Substitutions in a nanobody directed at SecB

The target is the preprotein translocase subunit SecB from Lachnospiraceae, a member of a chaperone family that keeps proteins unfolded before export. The site is a face of β-strands and adjoining loops, where aliphatic side chains lie among polar and charged ones.

Target sequence: MVSSFQFSNPSLLKLSFALNNGFETEDASQINISLESHVETQPGPEKNSAVVVLNLLIGKKDDSSPFFIEAEEAALFRWNPEKVDAEHSEKLLKQNAPALLLSYLRPTISLITSASPYAAYDIPFMNFTE

Starting nanobody (VHH) sequence: QVQLQESGGGLVQAGGSLTLSCAVSGLTSSSAAVGWFRQAPGKEREFVAAIRWSVGSTYYTDSVKGRFTISRDNAKNTVFLQMNSLKPEDTAVYYCAAVQYLLRPYVADPGYYNYWGQGTQVTVSS

In silico complex, binder last:
Amino acid sequence: MVSSFQFSNPSLLKLSFALNNGFETEDASQINISLESHVETQPGPEKNSAVVVLNLLIGKKDDSSPFFIEAEEAALFRWNPEKVDAEHSEKLLKQNAPALLLSYLRPTISLITSASPYAAYDIPFMNFTE
Amino acid sequence: QVQLQESGGGLVQAGGSLTLSCAVSGLTSSSAAVGWFRQAPGKEREFVAAIRWSVGSTYYTDSVKGRFTISRDNAKNTVFLQMNSLKPEDTAVYYCAAVQYLLRPYVADPGYYNYWGQGTQVTVSS
């Protein structure tokens, strides 16, 4: 059964990847990579719609990290106002929408990092609840 | 906060030219777009032209193609609408509009633009 909360036009808006050539480690199995996320919501063309944007920053631009990645994914989300009220739609946009957008970024990040000198980076579970 | 300020409107005779300007501040996304819309009395706003902020791709409604040119000043974050061969039917209030994240080909739909200027009147006399 399809949900009353739907999406369209998932789009990769930004992807950058750079190695930090000065990064050194004696223990490759213990590489710590920071992860930051930012979510924005922009009203859509209809009252019951919005564009949600997930931005990820992976690693740091300095030699404390093997690489730095910025990635940005967005989609248009729509819901049935007869089944989803304003409070429920706010939760879906803040939690379910970013989780869906993350699902599009996971394979992209895994693929790009697997092409690097390092093991593929798999994004951990992310909590979008407040 | 995105802010838009139009200027350059006025009265011009048919066949004449006019340049509209839109000073834009606060656009930060590479996926942003700026568009011009116009509204004649008693009519709905209609799409005129748009430019993608980062890549500079341009789009025009059919009735202005070949006559109007949208462009951007790289240094000053200003968008221009050069209007040539003006016709009385071009008479309208012209609005500059912007959006931070414009997905796929929605440039012509005013509903996707979240920020709007106050408008500038263009009047083309016969």

Every structure here is a model and every binding outcome a prediction drawn from it, with nothing measured. Residues are numbered sequentially along each chain, without an antibody numbering scheme.

The starting binder engages mainly through CDR3. Its Y101 lies against target L13, E40, Q42 and V53, with a hydrogen bond to E40 and a backbone hydrogen bond to Q42. Binder L103 rests on target A74 and A75, while binder R104 and Y106 meet target N9. Binder Y112 sits on target P45, and binder N114 touches target Q42 and hydrogen-bonds to the backbone of P43. Each candidate is made from and compared with the reference, the best design so far, which is initially this starting sequence.

1. Y101->K + Y112->V. Predicted binding is much weaker. In the reference, these CDR3 tyrosines cover the target's L13/V53 patch and its loop residue P45, respectively. The candidate cannot be placed reliably on the target, so its contacts are unknown. A flexible, charged lysine and a short valine are plausibly poor replacements for broad rings, but their effects cannot be separated.

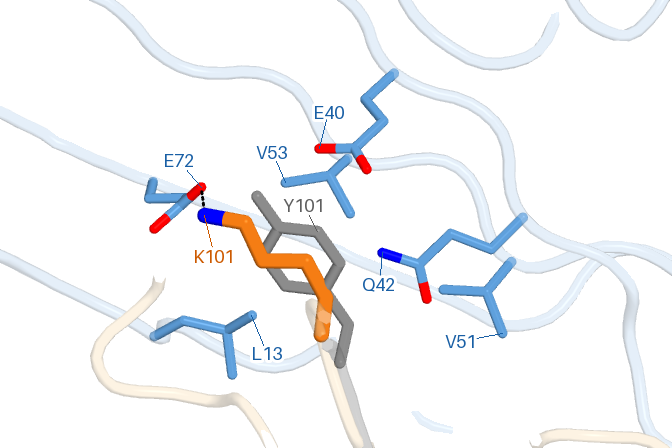
Y101->K is shown with the old side chain in gray, the new one in orange, and target residues including L13, E40, Q42 and V53 in blue. Each close-up shows one of several predicted models, with close polar atoms joined by dashes; a bond that most other predictions lack is treated as absent in the text.

2. S31->Y + R104->L. The pair is computed to be strongly unfavorable. Binder S31, in CDR1, only grazes target L13 in the reference, and R104, in CDR3, leans on target N9. No trustworthy pose emerges for the candidate. Tyrosine may be too large at position 31, or leucine may suit the polar surroundings of N9 poorly.

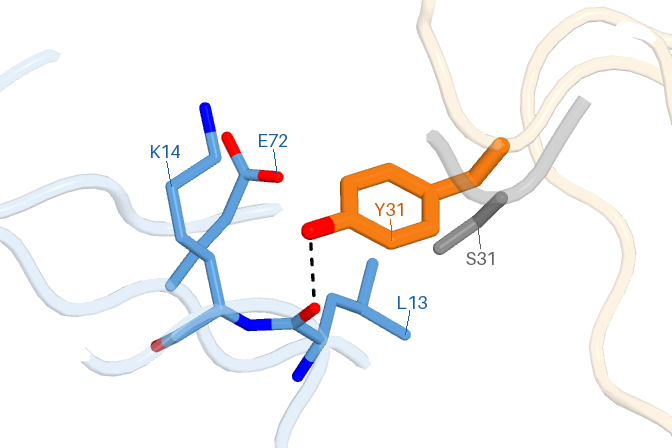
Binder S31->Y is shown with target L13, K14 and E72.

3. Y101->R + Y106->S. These CDR3 substitutions are expected to hurt severely. They remove the ring that covers target L13 and V53 and the tyrosine that packs against and hydrogen-bonds to target N9. Arginine could in principle pair with target E40, but the model offers no dependable arrangement to support that. Either lost ring could account for the result.

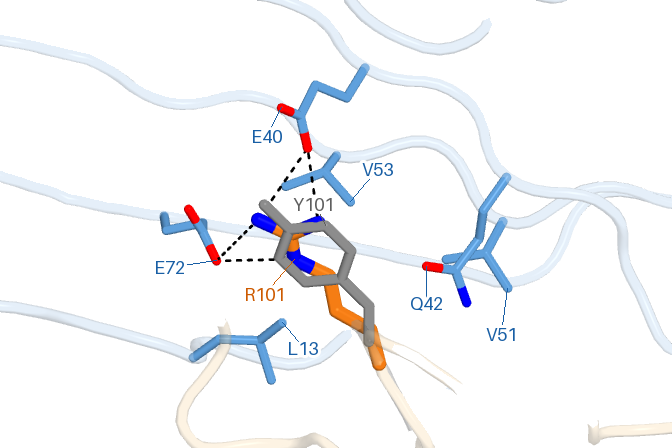
Binder Y101->R appears among target L13, E40, Q42 and V53.

4. S31->G + V99->F. This combination is predicted to be highly deleterious. Both original residues are peripheral, with binder S31 brushing target L13 and binder V99, in CDR3, brushing target Q42. The candidate's placement is uncertain, and such light contacts do not explain the large loss. Glycine might loosen CDR1, or phenylalanine might crowd the base of CDR3.

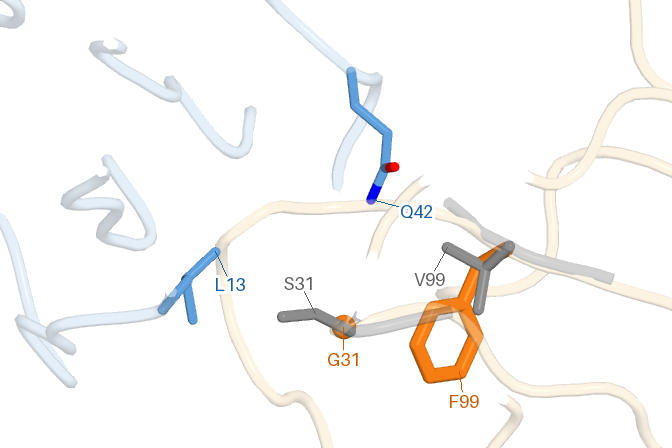
S31->G + V99->F is laid onto the reference pose beside target L13 and Q42.

5. S31->V + G111->R. The candidate has far weaker predicted binding. Binder S31 starts at the edge of target L13, and G111, in CDR3, just reaches target G44 and P45. The new contacts cannot be read because the pose is unreliable. A long arginine may not fit where glycine approaches that loop, although the branched valine could also contribute.

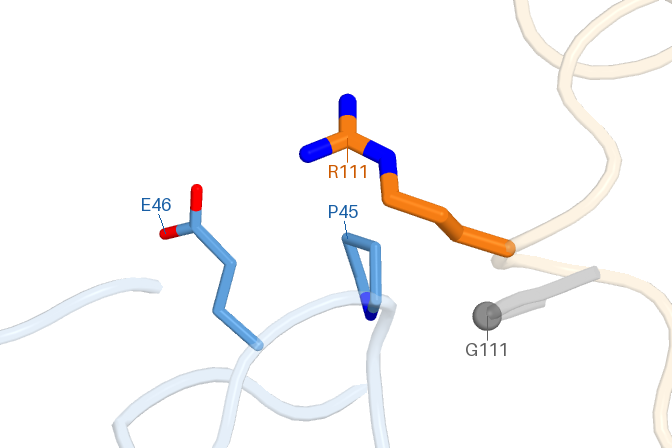
Binder G111->R is drawn with target P45 and E46.

6. Y101->M. On its own, this substitution is computed to be very unfavorable. The tyrosine's packing against target L13, E40, Q42 and V53 gives way to a complex with no well-defined pose. Methionine is hydrophobic but lacks the flat ring and the hydroxyl that bonds to E40, which suggests that hydrophobicity alone is insufficient here.

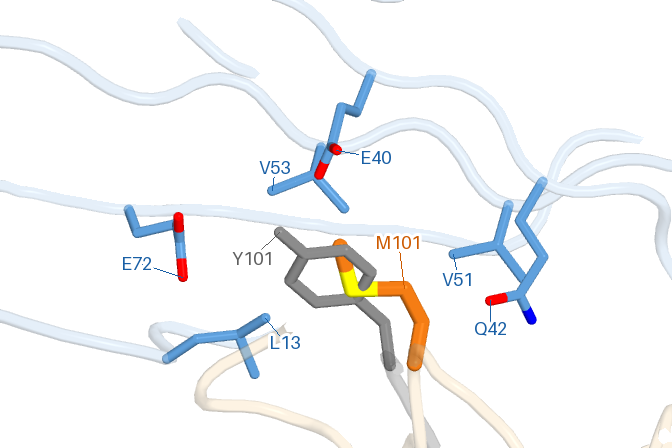
Binder Y101->M is seen against target L13, E40, Q42 and V53.

7. P105->E. Predicted binding is stronger. The CDR3 proline has no persistent target contact, and the glutamate only skims target S8 and N9, so most of the change occurs elsewhere. Binder S31 gains a hydrogen bond to target E72, and binder L103 and Y106 settle onto target L76. Meanwhile, binder Y112 leaves target P45 and binder N114 stops packing against target Q42. Removing proline's backbone constraint may let the loop seat itself differently. This candidate becomes the reference.

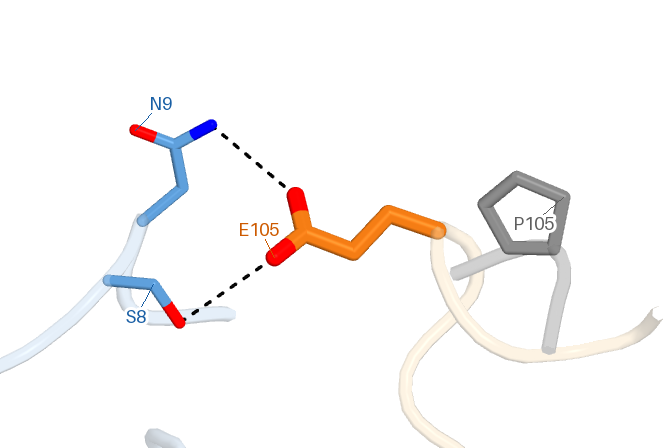
Binder P105->E is shown near target S8 and N9.

8. Y106->F + Y112->W. Together these are predicted to be about neutral. Binder position 106 gives up target L76 and retains only a light touch on N9. Position 112, which rests on target V51 in the reference, spreads across P45, V51 and L76 as tryptophan. That wider coverage may be offset as binder L103 loses target L76 and binder S31 loses its bond to target E72. Neither substitution is kept.

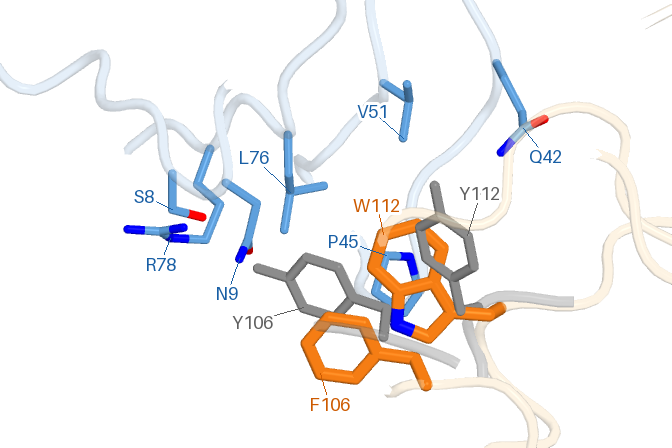
Binder Y106->F + Y112->W is shown with target residues including N9, P45, V51 and L76.

9. Y106->V + Y112->F. This pair is expected to help. Binder V106 leaves target L76 and scarcely reaches N9, while position 112 trades target V51 for P45 and L76, nonpolar partners well suited to a phenyl ring. Binder L103 adds packing against target N9, and binder R104 gains a backbone hydrogen bond to N9 and a bond to the backbone of target P10. Binder Q100 loses its backbone bond to target Q42. The smaller side chains may let CDR3 settle closer to the target around N9, though neither can be credited alone. Both join E105 in the new reference.

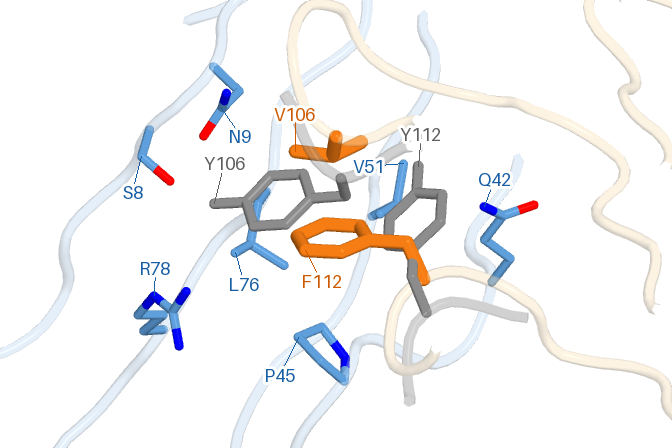
Binder Y106->V + Y112->F appears with target residues including N9, P45, V51 and L76.

10. Y101->F + N114->Y. Predicted binding becomes much weaker. In the reference, binder Y101 still covers target L13, E40, Q42 and V53, and binder N114 bonds to the backbone of target P43. The candidate has no credible bound geometry. Since phenylalanine keeps the ring, the cause may be the missing hydroxyl, the replacement of a compact amide at 114 with a bulky ring, or both.

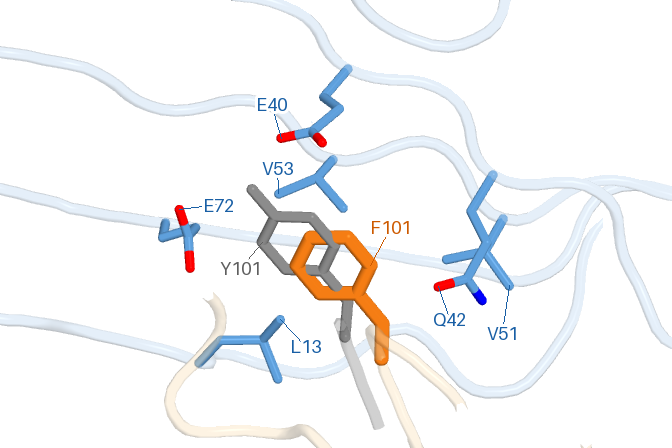
Binder Y101->F is drawn among target L13, E40, Q42 and V53.

11. S31->W. The substitution is predicted to be strongly deleterious. Like the serine, the tryptophan packs against target L13, and it also hydrogen-bonds to that residue's backbone. However, binder L103 shifts from target N9 and L76 toward L13, and binder R104 loses its backbone bond to N9. Binder N114 regains target Q42. The bulky CDR1 residue appears to make its local contact at the expense of the fit of CDR3.

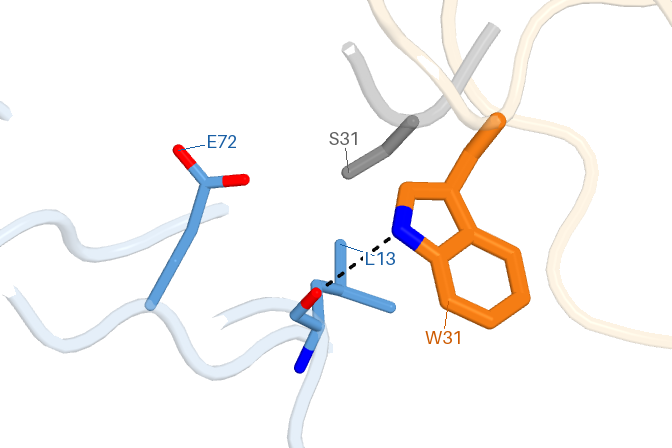
Binder S31->W is shown beside target L13 and E72.

12. R104->L + F112->W. The result is computed to be unfavorable. Binder R104 lies against target S11 and hydrogen-bonds along N9, P10 and S11, whereas leucine merely rests on N9. W112 adds target V51 to P45 and L76, but binder L103 exchanges target N9 and L76 for L13, which binder S31 no longer covers. New contacts from binder Q100 and N114 to target Q42 apparently do not compensate. Either substitution may contribute, and the reference stands.

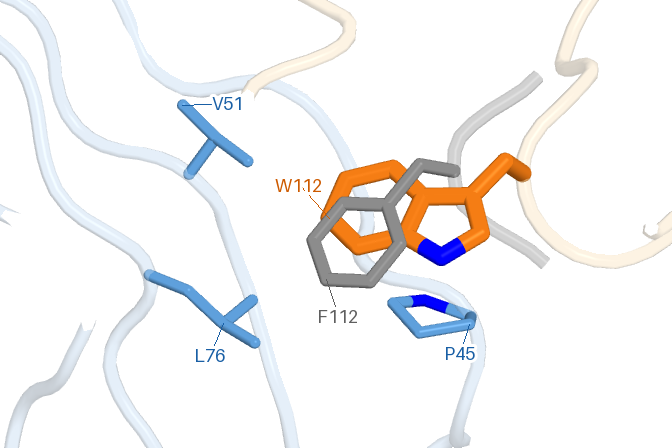
Binder F112->W is shown with target P45, V51 and L76.

13. S30->D + R104->N. These substitutions are predicted to be beneficial. In CDR1, S30 hardly reaches target K14, whereas aspartate packs against the lysine and forms a salt bridge with it. Binder N104 gives up arginine's bond to the backbone of target P10 but preserves the backbone bonds to N9 and S11 and the packing on S11. The charge pair is a likely source of the gain, although this candidate does not isolate it. Both substitutions are carried into the reference.

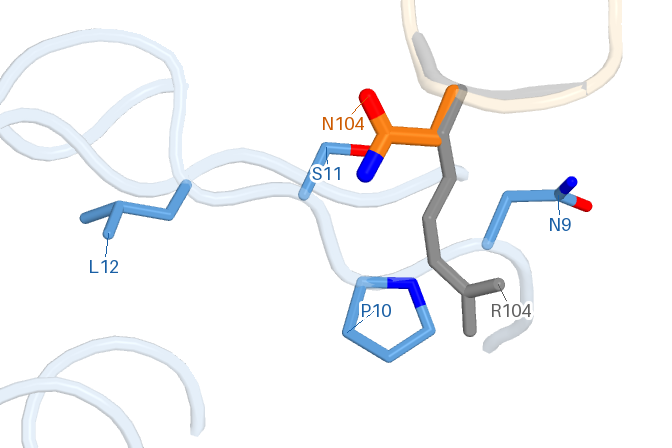
Binder R104->N appears alongside target N9, P10, S11 and L12.

14. F112->W. This single substitution is expected to hurt badly. Tryptophan keeps phenylalanine's contacts with target P45 and L76 and adds V51. Binder Q100 and Y101 also gain hydrogen bonds to target Q42 and E40, respectively. Against that, binder L103 moves off target N9 and L76 toward L13, and binder S31 loses its bond to target E72. L103 loses L76 in candidates 8 and 12 as well, so the larger ring probably competes with it for that surface. The neutral outcome of candidate 8 comes from a different comparison, against tyrosine and with position 106 also changed.

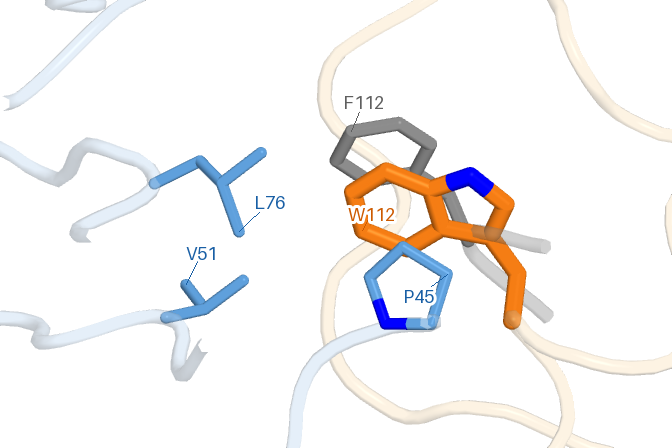
Binder F112->W is viewed against target P45, V51 and L76.

15. N104->P + F112->M. Predicted binding is weaker. Binder P104 still touches target S11, but the backbone bonds to N9 and S11 disappear, consistent with proline's restricted geometry and missing amide hydrogen. M112 holds target P45 but not L76. Binder S31 and L103 lose packing on target L13 and N9, respectively, while binder Y101 picks up target E72 and binder N114 picks up Q42. The cost cannot be divided between the substitutions, and neither is kept.

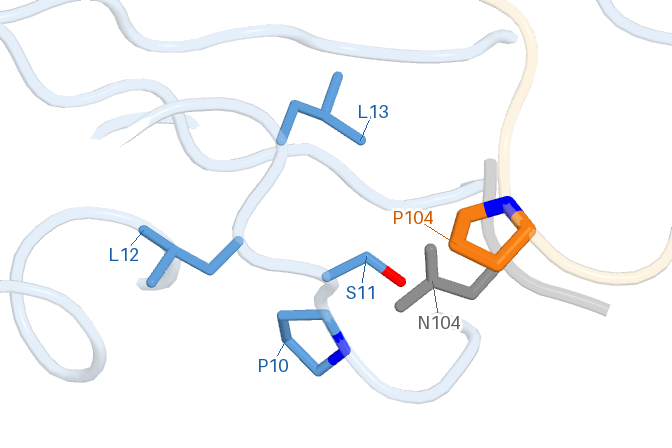
Binder N104->P is drawn with target P10, S11, L12 and L13.

16. D30->G. The change is computed to be highly unfavorable. Glycine makes no lasting target contact, so the packing and salt bridge with target K14 vanish. Binder S31 also loses its bond to target E72, and binder N104 its backbone bonds to target N9 and S11. Bonds gained from binder Q100 and Y101 to target Q42 and E40 do not appear to make up for this. The result supports a real contribution from D30 in the model, perhaps as an anchor that also keeps CDR3 aligned.

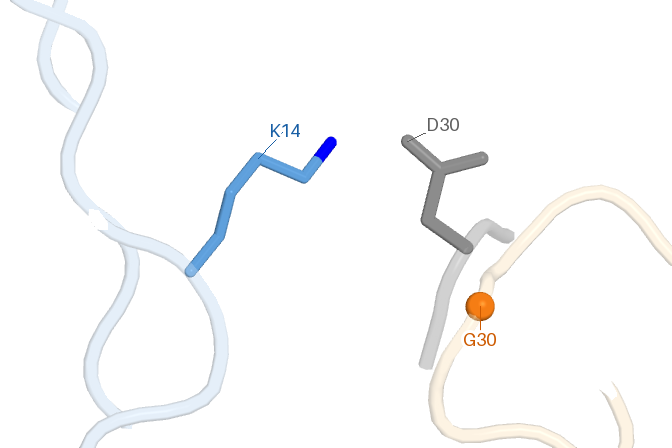
Binder D30->G is shown next to target K14.

The best design overall is candidate 13, which carries S30->D + R104->N + P105->E + Y106->V + Y112->F. Its predicted binding is much stronger than that of the starting nanobody, and its interface is modelled with confidence.

Final sequence: QVQLQESGGGLVQAGGSLTLSCAVSGLTSDSAAVGWFRQAPGKEREFVAAIRWSVGSTYYTDSVKGRFTISRDNAKNTVFLQMNSLKPEDTAVYYCAAVQYLLNEVVADPGFYNYWGQGTQVTVSS

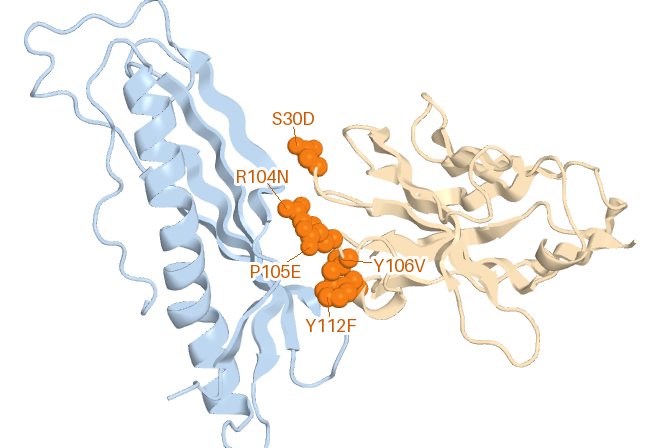
The whole final complex shows the target in pale blue and the binder in pale orange, with side chains that differ from the start as orange spheres.

The predictions favor a binder that covers this target's nonpolar surface with CDR3 and secures the margins with polar contacts. The core is a tyrosine at 101 over target L13, Q42 and V53, a leucine at 103 across target N9, V51, A74, A75 and L76, and a phenylalanine at 112 on target P45 and L76. L103 is never substituted, so its importance is inferred from its contacts.

At the margins, the models favor an acidic residue at binder position 30 facing target K14, and a small polar serine at 31 beside target L13 and E72. Binder position 104 does well with a residue that keeps its backbone bonded to target N9 and S11, as asparagine and arginine do, while binder N114 bonds to the backbone of target P43. Glutamate at 105 and valine at 106 make little contact and may serve mainly to let the loop settle.

The predictions argue against replacing binder Y101, removing the side chain of D30, or placing tryptophan at 31 or 112. With less certainty, they also disfavor leucine or proline at 104. On this surface, extra contacts from a larger side chain are not expected to help when they draw binder L103 away from target L76.